A minibinder against an HNH endonuclease

The starting design is a 63-residue minibinder that lays its second helix, its second strand and nearby loops against a mostly helical surface of an HNH endonuclease from Actinomycetes.

Target sequence: MIPLDPPAMKVKDTLTAACGRMQNSVLRLRLLAREKDLSAAEKTYTDAAEHNALYALAVTARDAEEQIPDRDGEHLRNLYSAGLVGRKHGREKYDELKARAPFGRCLLCGNSEIGSLDHHLPKDTLPLFTICPVNLVPACSKCNQAKGDRIGATASQRTLHPYYDRPGQAGRYLFADITSWPVQFRIQALPVWDAELRARVGHHFVTFNLAQRYAEFCISVLTANQWLHQKIRRESGLSALTAHLQEDAEQHASTHGLNTWDTALRYGLADSNWYLHHGVNQNP

Starting binder sequence: MTKEEYERKLEKVEGWKKGQELNLYIDDGKRSLTISSSPNLEANYLAVRLAKYVIEEAIKRKE

Modelled complex:
């Protein structure tokens, strides 16, 4: 998960842009008239996120929608696909949100190319959040499909929100264990995490299949650096290779963060006696 | 805020009906939450139900 500040863009901006040049003028005016309701929903969303209450909001909104569907619910869902994604001015807002992702990487897995925006709270069951910028997370297609439209049975079954969750604020929690190929990634909970955050970090890791996917992502990086690591070990010894790997990890952490898969990999290589003696000469 | 202050705010929230105005300030010791509703906003039920959740959690912490 790559943390990113919430966008400054507001739902009034996405509504205006997505409704621009809509041919059905009656529908366009009807949807534009929802601005205050959508802005109120946006404020409630932000308040819930900041009070660790997005699950409670999601359940409450789903239950209310099931009893009395929003009169514009289907139009709001279509406004996302036809208006925000499909129309020129809506597309400009959509692309602006996607472009905020550091290095063009998916915020959910931290590696794959962004394909779309993921609805953190699902649009199909929660139409008031369909075009809400803080509910729209740059994600790869694999993460978007894996998350689906679930709300979960408990608060602990909500995946991490890149805009509001900061699991790595106190240190490293993502580790690469390197005792053989493939690399084994794990979560080490930080003492400051409450039980819900610990469960949600674990749930996020499982939902997106990150243990397996991170092991697969490592192959390219390992292959690209294998000759250099062999050369350093041969010419300058194991201590020099360890120092290089540690420095490389610190450099990568300074540009990409402490808890990316490839920062964890680099620290894992520096700490792996097996890599230094054996793995460096074995195909990953 | 005291448990009794939270309980009074909870009564206002539980008595709220669609179309009514609701104005609340809630401080749970970590963050503050301001809820203002207009009688004509359909999305107000989200803010009211969020307020209920926040108040109920605050009462539990006082026990």
């Amino acid at each position: 998960m790559i943390p990113l500040d919430p966008p400054a863009m507001k739902v009034k901006d996405t509504l205006t842009a997505a409704c621009g040049r809509m041919q059905n003028s009656v529908l366009r005016l009807r949807l534009l008239a929802r601005e205050k309701d959508l802005s109120a929903a946006e404020k409630t969303y932000t308040d819930a996120a900041e009070h660790n209450a997005l699950y409670a909001l999601a359940v409450t909104a789903r239950d209310a929608e099931e009893q009395i569907p929003d009169r514009d619910g289907e139009h709001l869902r279509n406004l996302y696909s036809a208006g925000l994604v499909g129309r020129k001015h809506g597309r400009e807002k959509y692309d602006e949100l996607k472009a905020r992702a550091p290095f063009g990487r998916c915020l959910l897995c931290g590696n794959s190319e962004i394909g779309s925006l993921d609805h953190h709270l699902p649009k199909d069951t929660l139409p008031l959040f369909t075009i809400c910028p803080v509910n729209l997370v740059p994600a790869c297609s694999k993460c978007n499909q894996a998350k689906g439209d679930r709300i979960g049975a408990t608060a602990s079954q909500r995946t991490l929100h890149p805009y509001y969750d900061r699991p790595g604020q106190a240190g490293r929690y993502l580790f690469a264990d390197i005792t053989s190929w493939p690399v084994q990634f794990r979560i080490q909970a930080l003492p400051v995490w409450d039980a819900e955050l610990r469960a949600r970090v674990g749930h996020h890791f499982v939902t997106f299949n990150l243990a397996q996917r991170y092991a697969e992502f490592c192959i390219s990086v390992l292959t690209a650096n294998q000759w250099l690591h062999q050369k350093i070990r041969r010419e300058s010894g194991l201590s020099a290779l360890t120092a290089h790997l540690q420095e490389d990890a610190e450099q990568h952490a300074s540009t990409h963060g402490l808890n990316t898969w490839d920062t964890a990999l680099r620290y894992g290589l520096a700490d792996s006696n097996w890599y230094l003696h054996h793995g460096v000469n074995q195909n990953p | 805020m005291t448990k009794e202050e939270y309980e009074r705010k909870l009564e206002k929230v539980e008595g709220w009906k669609k179309g009514q105005e609701l104005n609340l300030y809630i401080d749970d010791g970590k963050r503050s939450l301001t809820i203002s509703s207009s009688p004509n906003l359909e999305a107000n039920y989200l803010a009211v139900r969020l307020a209920k959740y926040v108040i109920e959690e605050a009462i539990k912490r006082k026990e």

Every structure and binding outcome here is computed from models of the complex, and none is measured.

Along the binder's helix, Tyr45, Leu46, Arg49, Leu50 and Tyr53 cover a target patch rich in alanine and threonine. The binder's Arg31 and Leu33 meet target His51, while its residues 41 to 43 gather around target Asp37. Each step makes one mutation in the working design, meaning the best binder so far, and is judged against it.

Would proline in place of Tyr53 give a better binder? No, the prediction is a far worse one. Tyrosine rests against target Ala53 and Ala56, whereas the variant has no reliable placement on the target. Proline removes the aromatic ring and lacks the backbone NH that a helix needs, so both packing and helix shape may suffer.

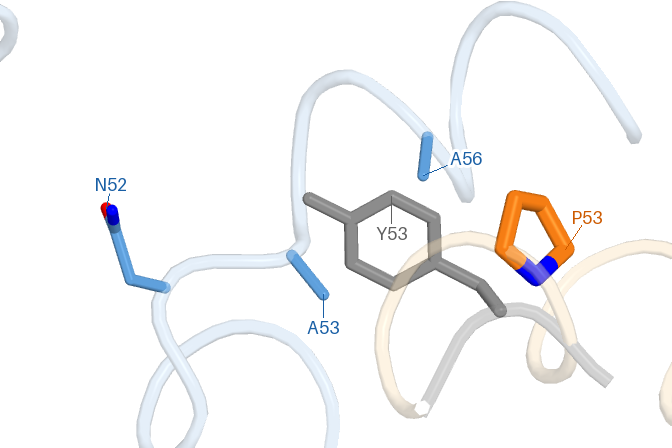
Proline (orange) in place of binder Tyr53 (gray), overlaid on the earlier pose, with target Asn52, Ala53 and Ala56 (blue). The close-ups each come from a single predicted structure, whose polar contacts are dashed; the text counts only contacts that most of the models share.

What does tryptophan in place of Leu50 do to affinity? It lowers predicted affinity sharply. Leucine fits against target Thr44, Asp47 and Ala48, and with tryptophan the model finds no convincing complex. The double ring is probably too large for this close meeting of helices.

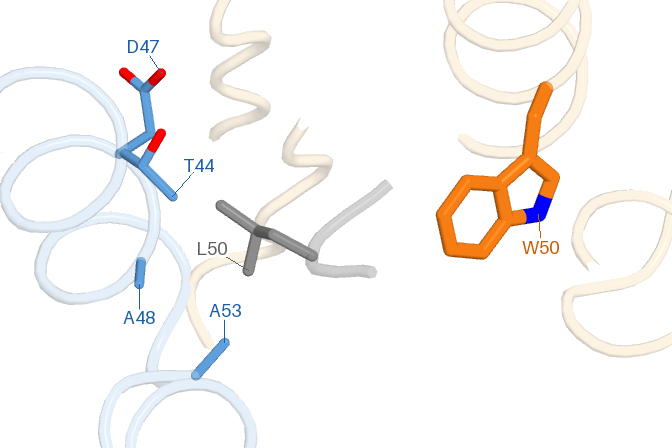
Tryptophan in place of binder Leu50, overlaid on the earlier pose, with target Thr44, Asp47 and Ala48.

Does the binder gain or lose affinity with methionine in place of Arg49? It is predicted to gain a great deal. Both side chains lie against target Thr60. Elsewhere, binder Ala43 picks up a contact with target Ala41, and binder Glu42 loses its salt bridge to target Arg34. These shifts hardly explain so large a gain, but methionine may cover the uncharged patch without the cost of drawing a charge away from water. Met49 joins the working design.

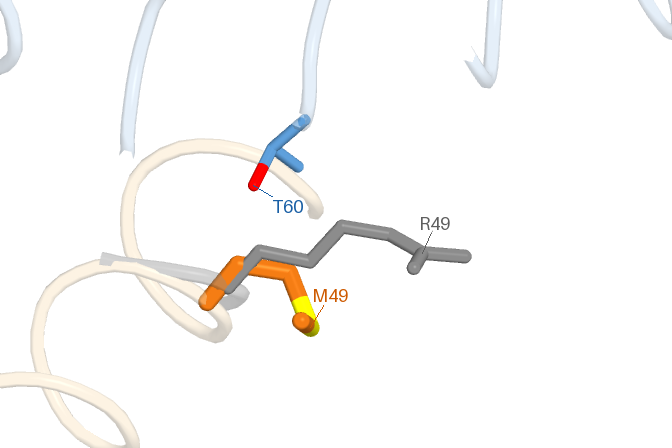
Methionine in place of binder Arg49, with target Thr60.

Is tyrosine in place of Glu42 harmful or helpful? Harmful, according to the prediction. The backbone hydrogen bond to target Asp37 survives, but packing against that residue and a salt bridge to target Arg71 give way to contacts with target Ala64 and Leu128. The new nonpolar contacts apparently do not repay what the glutamate supplies.

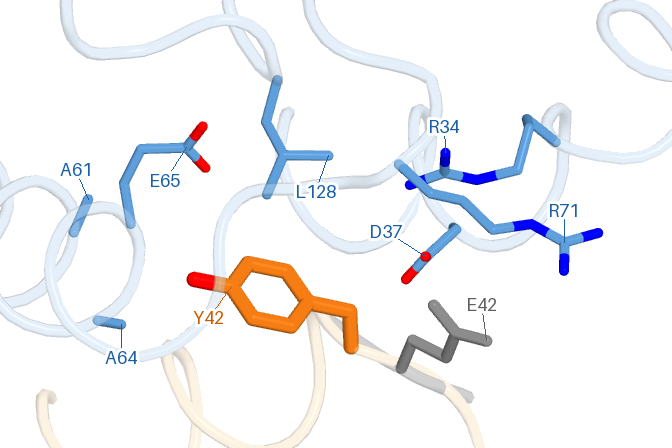
Tyrosine in place of binder Glu42, with target Asp37, Ala64, Arg71 and Leu128.

Is binding diminished with phenylalanine in place of Tyr45? Yes, predicted binding is greatly diminished. Tyrosine lies across target Thr60 and Ala64, and the variant cannot be placed with confidence. Only a hydroxyl is removed, and no hydrogen bond from it to the target is seen, so the contacts leave this loss unexplained.

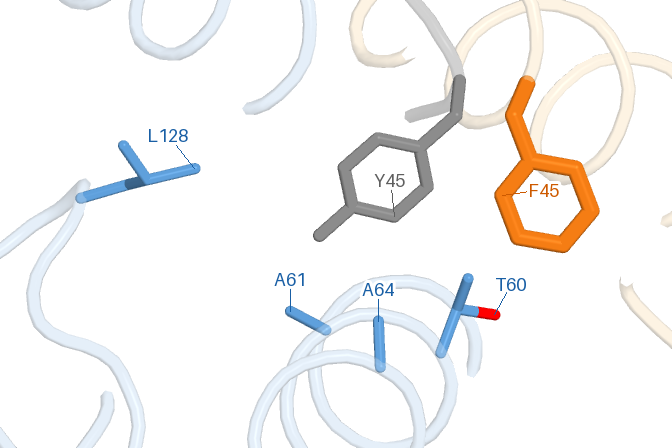
Phenylalanine in place of binder Tyr45, overlaid on the earlier pose, with target Thr60 and Ala64.

Would glutamine in place of Ala47 make a better binder? No, it is expected to make a much worse one. Alanine only grazes target Thr44, and with glutamine no dependable binding arrangement emerges. A position with little contact can still matter, perhaps because a small side chain lets its neighbors settle against the target.

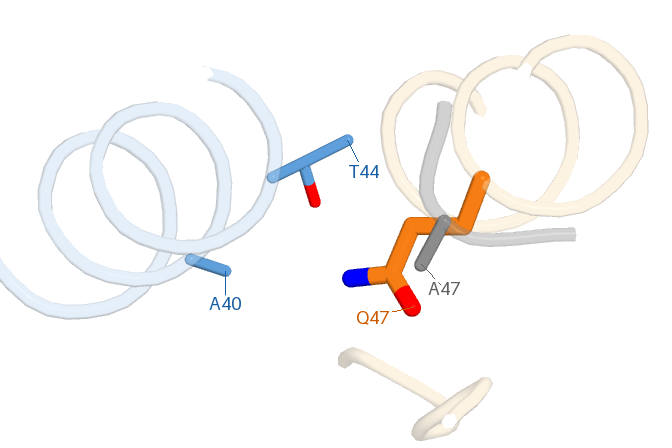
Glutamine in place of binder Ala47, overlaid on the earlier pose, with target Ala40 and Thr44.

What happens to affinity with phenylalanine in place of Leu46? The computed affinity falls. Leucine nestles among target Thr44, Leu57 and Ala61. Phenylalanine keeps the latter two, loses Thr44, and reaches target Thr60, Ala64 and Leu128. Touching more residues need not mean fitting better, and the flat ring may sit less snugly than the branched leucine.

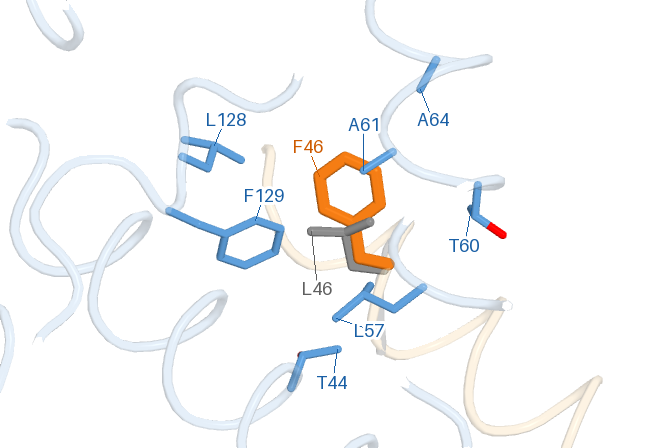
Phenylalanine in place of binder Leu46, with target Thr44, Leu57, Thr60, Ala61, Ala64 and Leu128.

Is affinity gained or lost with tyrosine in place of Met49? Neither, as predicted affinity stays about the same. Tyrosine keeps the contact with target Thr60 and adds target Ala56, while binder Glu42 regains its salt bridge to target Arg34. This position seems to accept large uncharged side chains of quite different shapes. The working design keeps methionine.

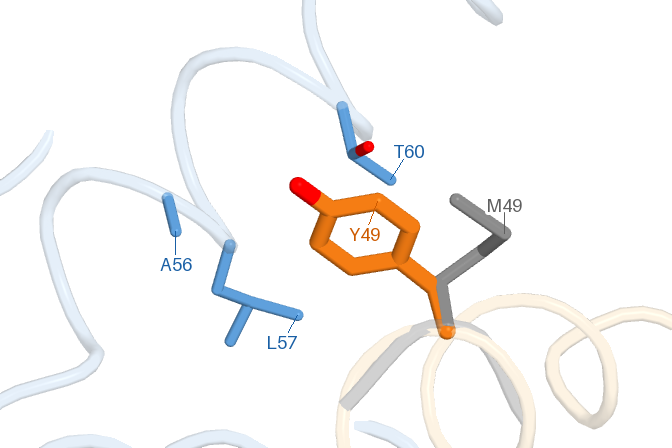
Tyrosine in place of binder Met49, with target Ala56, Leu57 and Thr60.

Does glutamate in place of Ala47 help or harm? It harms modeled binding. Alanine's faint contact with target Thr44 is exchanged for a salt bridge to target Lys43, and binder Ala43 loses touch with target Ala41. Exposed salt bridges often contribute little, and the longer side chain may disturb nearby packing, as glutamine may too.

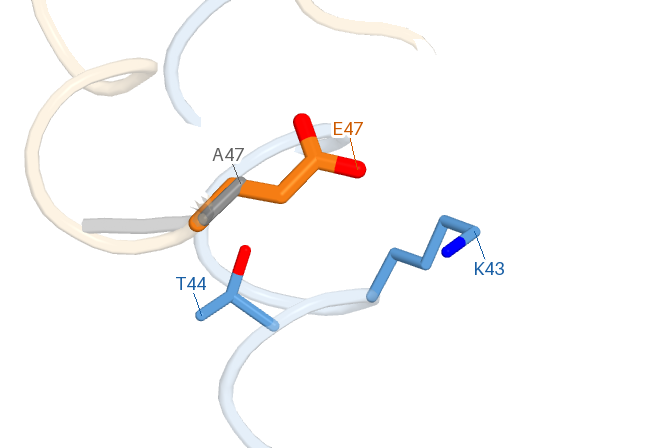
Glutamate in place of binder Ala47, with target Lys43 and Thr44.

Does phenylalanine in place of Leu41 weaken binding? Yes, severely in the prediction. Either side chain leans on target Lys36, so the contacts do not account for the difference. One possibility is that the binder's loop accommodates a rigid ring poorly.

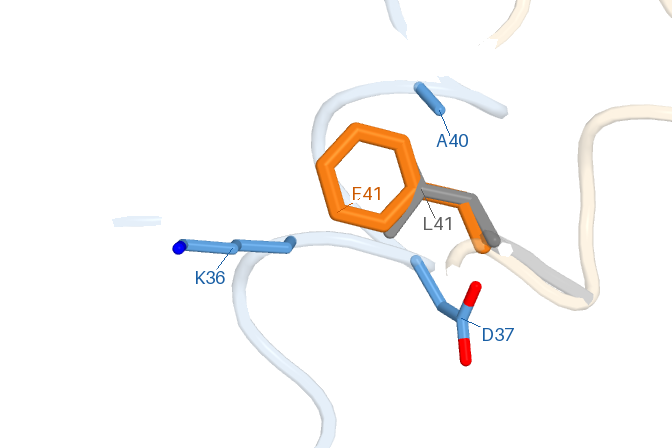
Phenylalanine in place of binder Leu41, with target Lys36, Asp37 and Ala40.

Would asparagine in place of Leu33 improve the binder? No, it is predicted to make it far worse. Leucine reaches from the strand to target Asp47 and His51, while the variant has no well-defined position on the target. Asparagine is similar in size but polar, and probably makes a poor substitute for a hydrocarbon surface against the histidine.

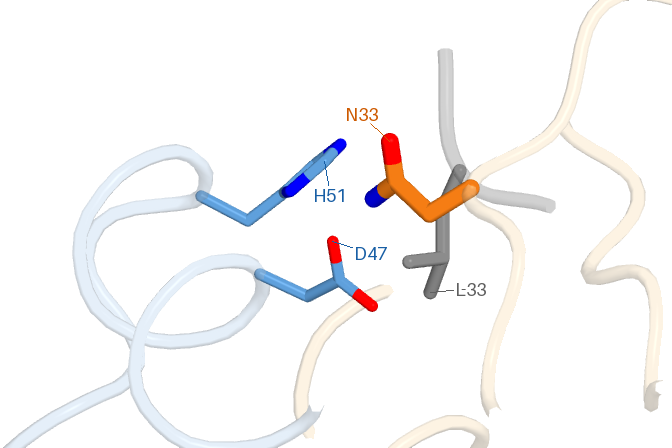
Asparagine in place of binder Leu33, overlaid on the earlier pose, with target Asp47 and His51.

How does leucine in place of Ala43 affect affinity? It lowers the expected affinity greatly. Alanine sits against target Asp37 and Ala41 and makes a backbone hydrogen bond to that aspartate. With leucine, the model gives no trustworthy complex. The added bulk likely prevents the close approach that this bond requires.

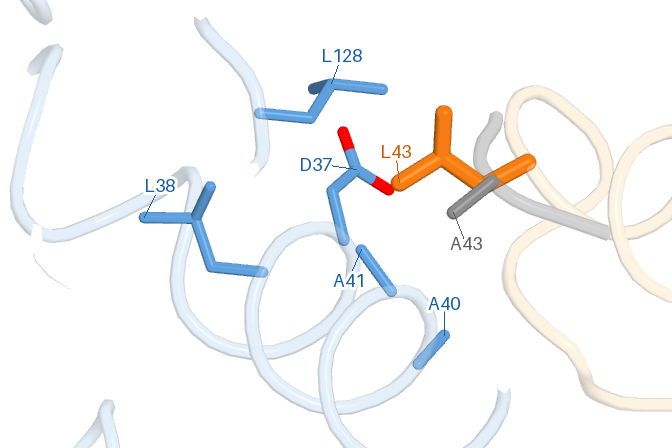
Leucine in place of binder Ala43, with target Asp37, Leu38, Ala40 and Ala41.

Does the variant with valine in place of Leu46 gain or lose affinity? It is predicted to lose heavily. Leucine contacts target Thr44, Leu57 and Ala61, but the valine variant finds no secure placement. Valine is shorter and branches next to the backbone, so it may both underfill the site and weaken the binder's helix.

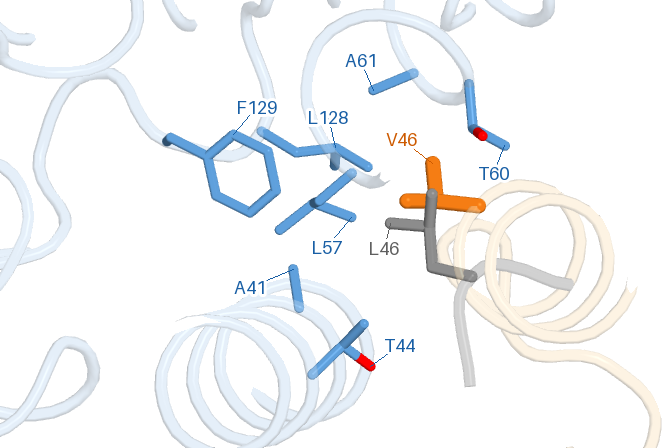
Valine in place of binder Leu46, with target Thr44, Leu57 and Ala61.

Is tyrosine in place of Leu46 helpful or harmful? Very harmful, by the computed result. Leucine's fit among target Thr44, Leu57 and Ala61 gives way to an uncertain complex. Tyrosine adds a hydroxyl to a ring that already fares poorly here, plausibly worsening the fit and burying a polar group.

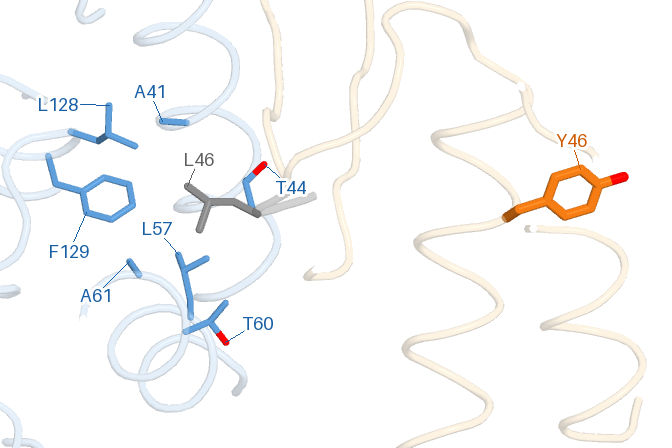
Tyrosine in place of binder Leu46, overlaid on the earlier pose, with target Thr44, Leu57 and Ala61.

Is binding reduced with glutamate in place of Leu46? Yes, modeled binding drops steeply. No credible arrangement replaces the one in which leucine meets target Thr44, Leu57 and Ala61. Glutamate would bring a charge into a largely nonpolar site, where shedding its water is likely to be costly.

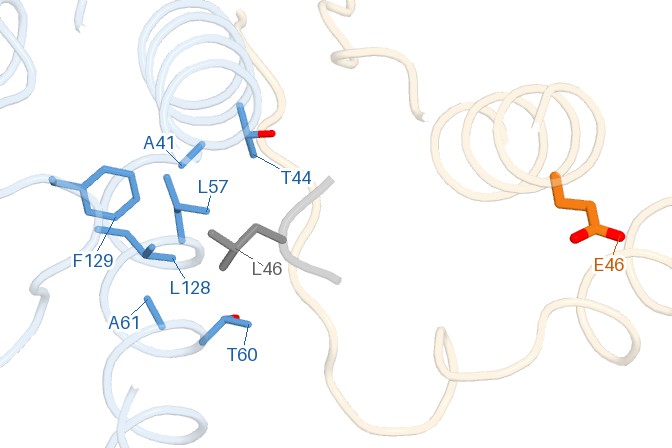
Glutamate in place of binder Leu46, overlaid on the earlier pose, with target Thr44, Leu57 and Ala61.

Would valine in place of Leu33 yield a better binder? No, the model points to a much worse one. Valine still touches target His51 but no longer reaches target Asp47, and binder Arg31 loses its packing against target Glu50. The salt bridge from binder Glu42 to target Arg34 returns without rescuing the design. Taken with asparagine, this suggests that the position needs both reach and nonpolar character.

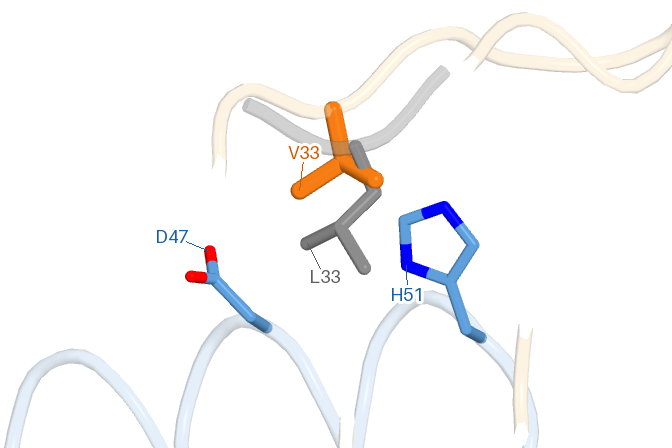
Valine in place of binder Leu33, with target Asp47 and His51.

What does serine in place of Ala43 do to affinity? It raises predicted affinity. Serine keeps the backbone hydrogen bond to target Asp37 and the contact with target Ala41. Where alanine's methyl simply rests against Asp37, serine adds hydrogen bonds to that residue's side chain and backbone. It appears small enough to fit where leucine does not, and the added bonds probably explain the gain. Ser43 joins the working design.

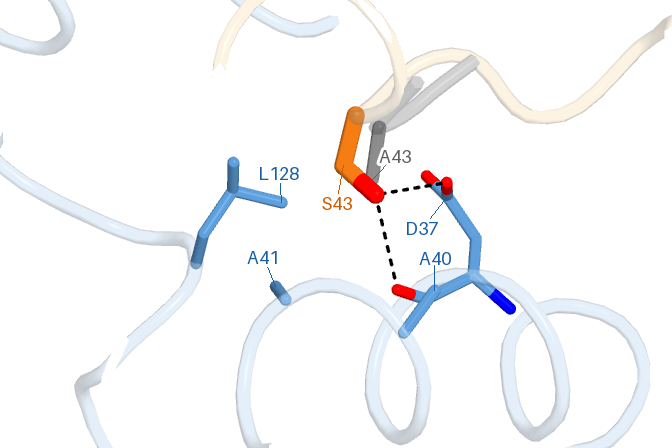
Serine in place of binder Ala43, with target Asp37, Ala40 and Ala41.

The best design overall carries methionine in place of Arg49 and serine in place of Ala43. Its interface is modeled with confidence, and it is predicted to bind far better than the starting design.

Final binder sequence: MTKEEYERKLEKVEGWKKGQELNLYIDDGKRSLTISSSPNLESNYLAVMLAKYVIEEAIKRKE

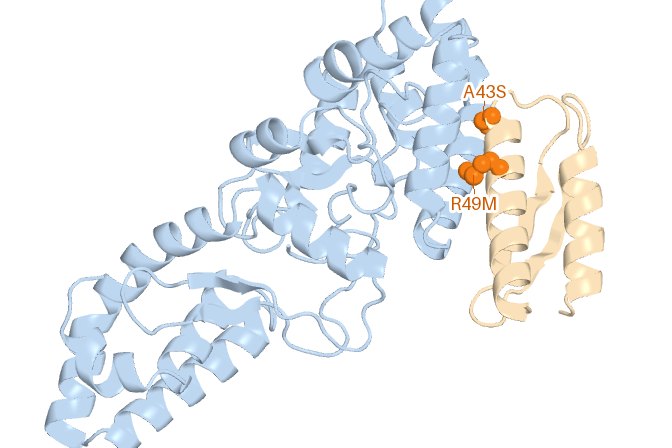
The whole final complex, with the target pale blue, the binder pale orange, and binder side chains Ser43 and Met49 as orange spheres.

For this target, the predictions favor a binder helix with a closely fitted, uncharged face. Binder Leu46, against target Leu57, Thr60 and Ala61 in the final complex, does better than every shorter, aromatic or charged replacement tried. Binder Leu50 suits target Thr44, Asp47 and Ala48 far better than tryptophan does. Binder position 49, over target Ala56, Leu57 and Thr60, favors methionine or tyrosine above arginine, and the flanking Tyr45 and Tyr53 are best retained.

Around that face, the predictions favor a small hydrogen bond donor at binder position 43 to meet target Asp37. They also favor keeping the binder's Leu33 against target Asp47 and His51, along with its Leu41, Glu42 and small Ala47. They discourage proline in the helix, added bulk at binder positions 41, 43, 46, 47 and 50, and accepting a poorer fit for the sake of an extra salt bridge.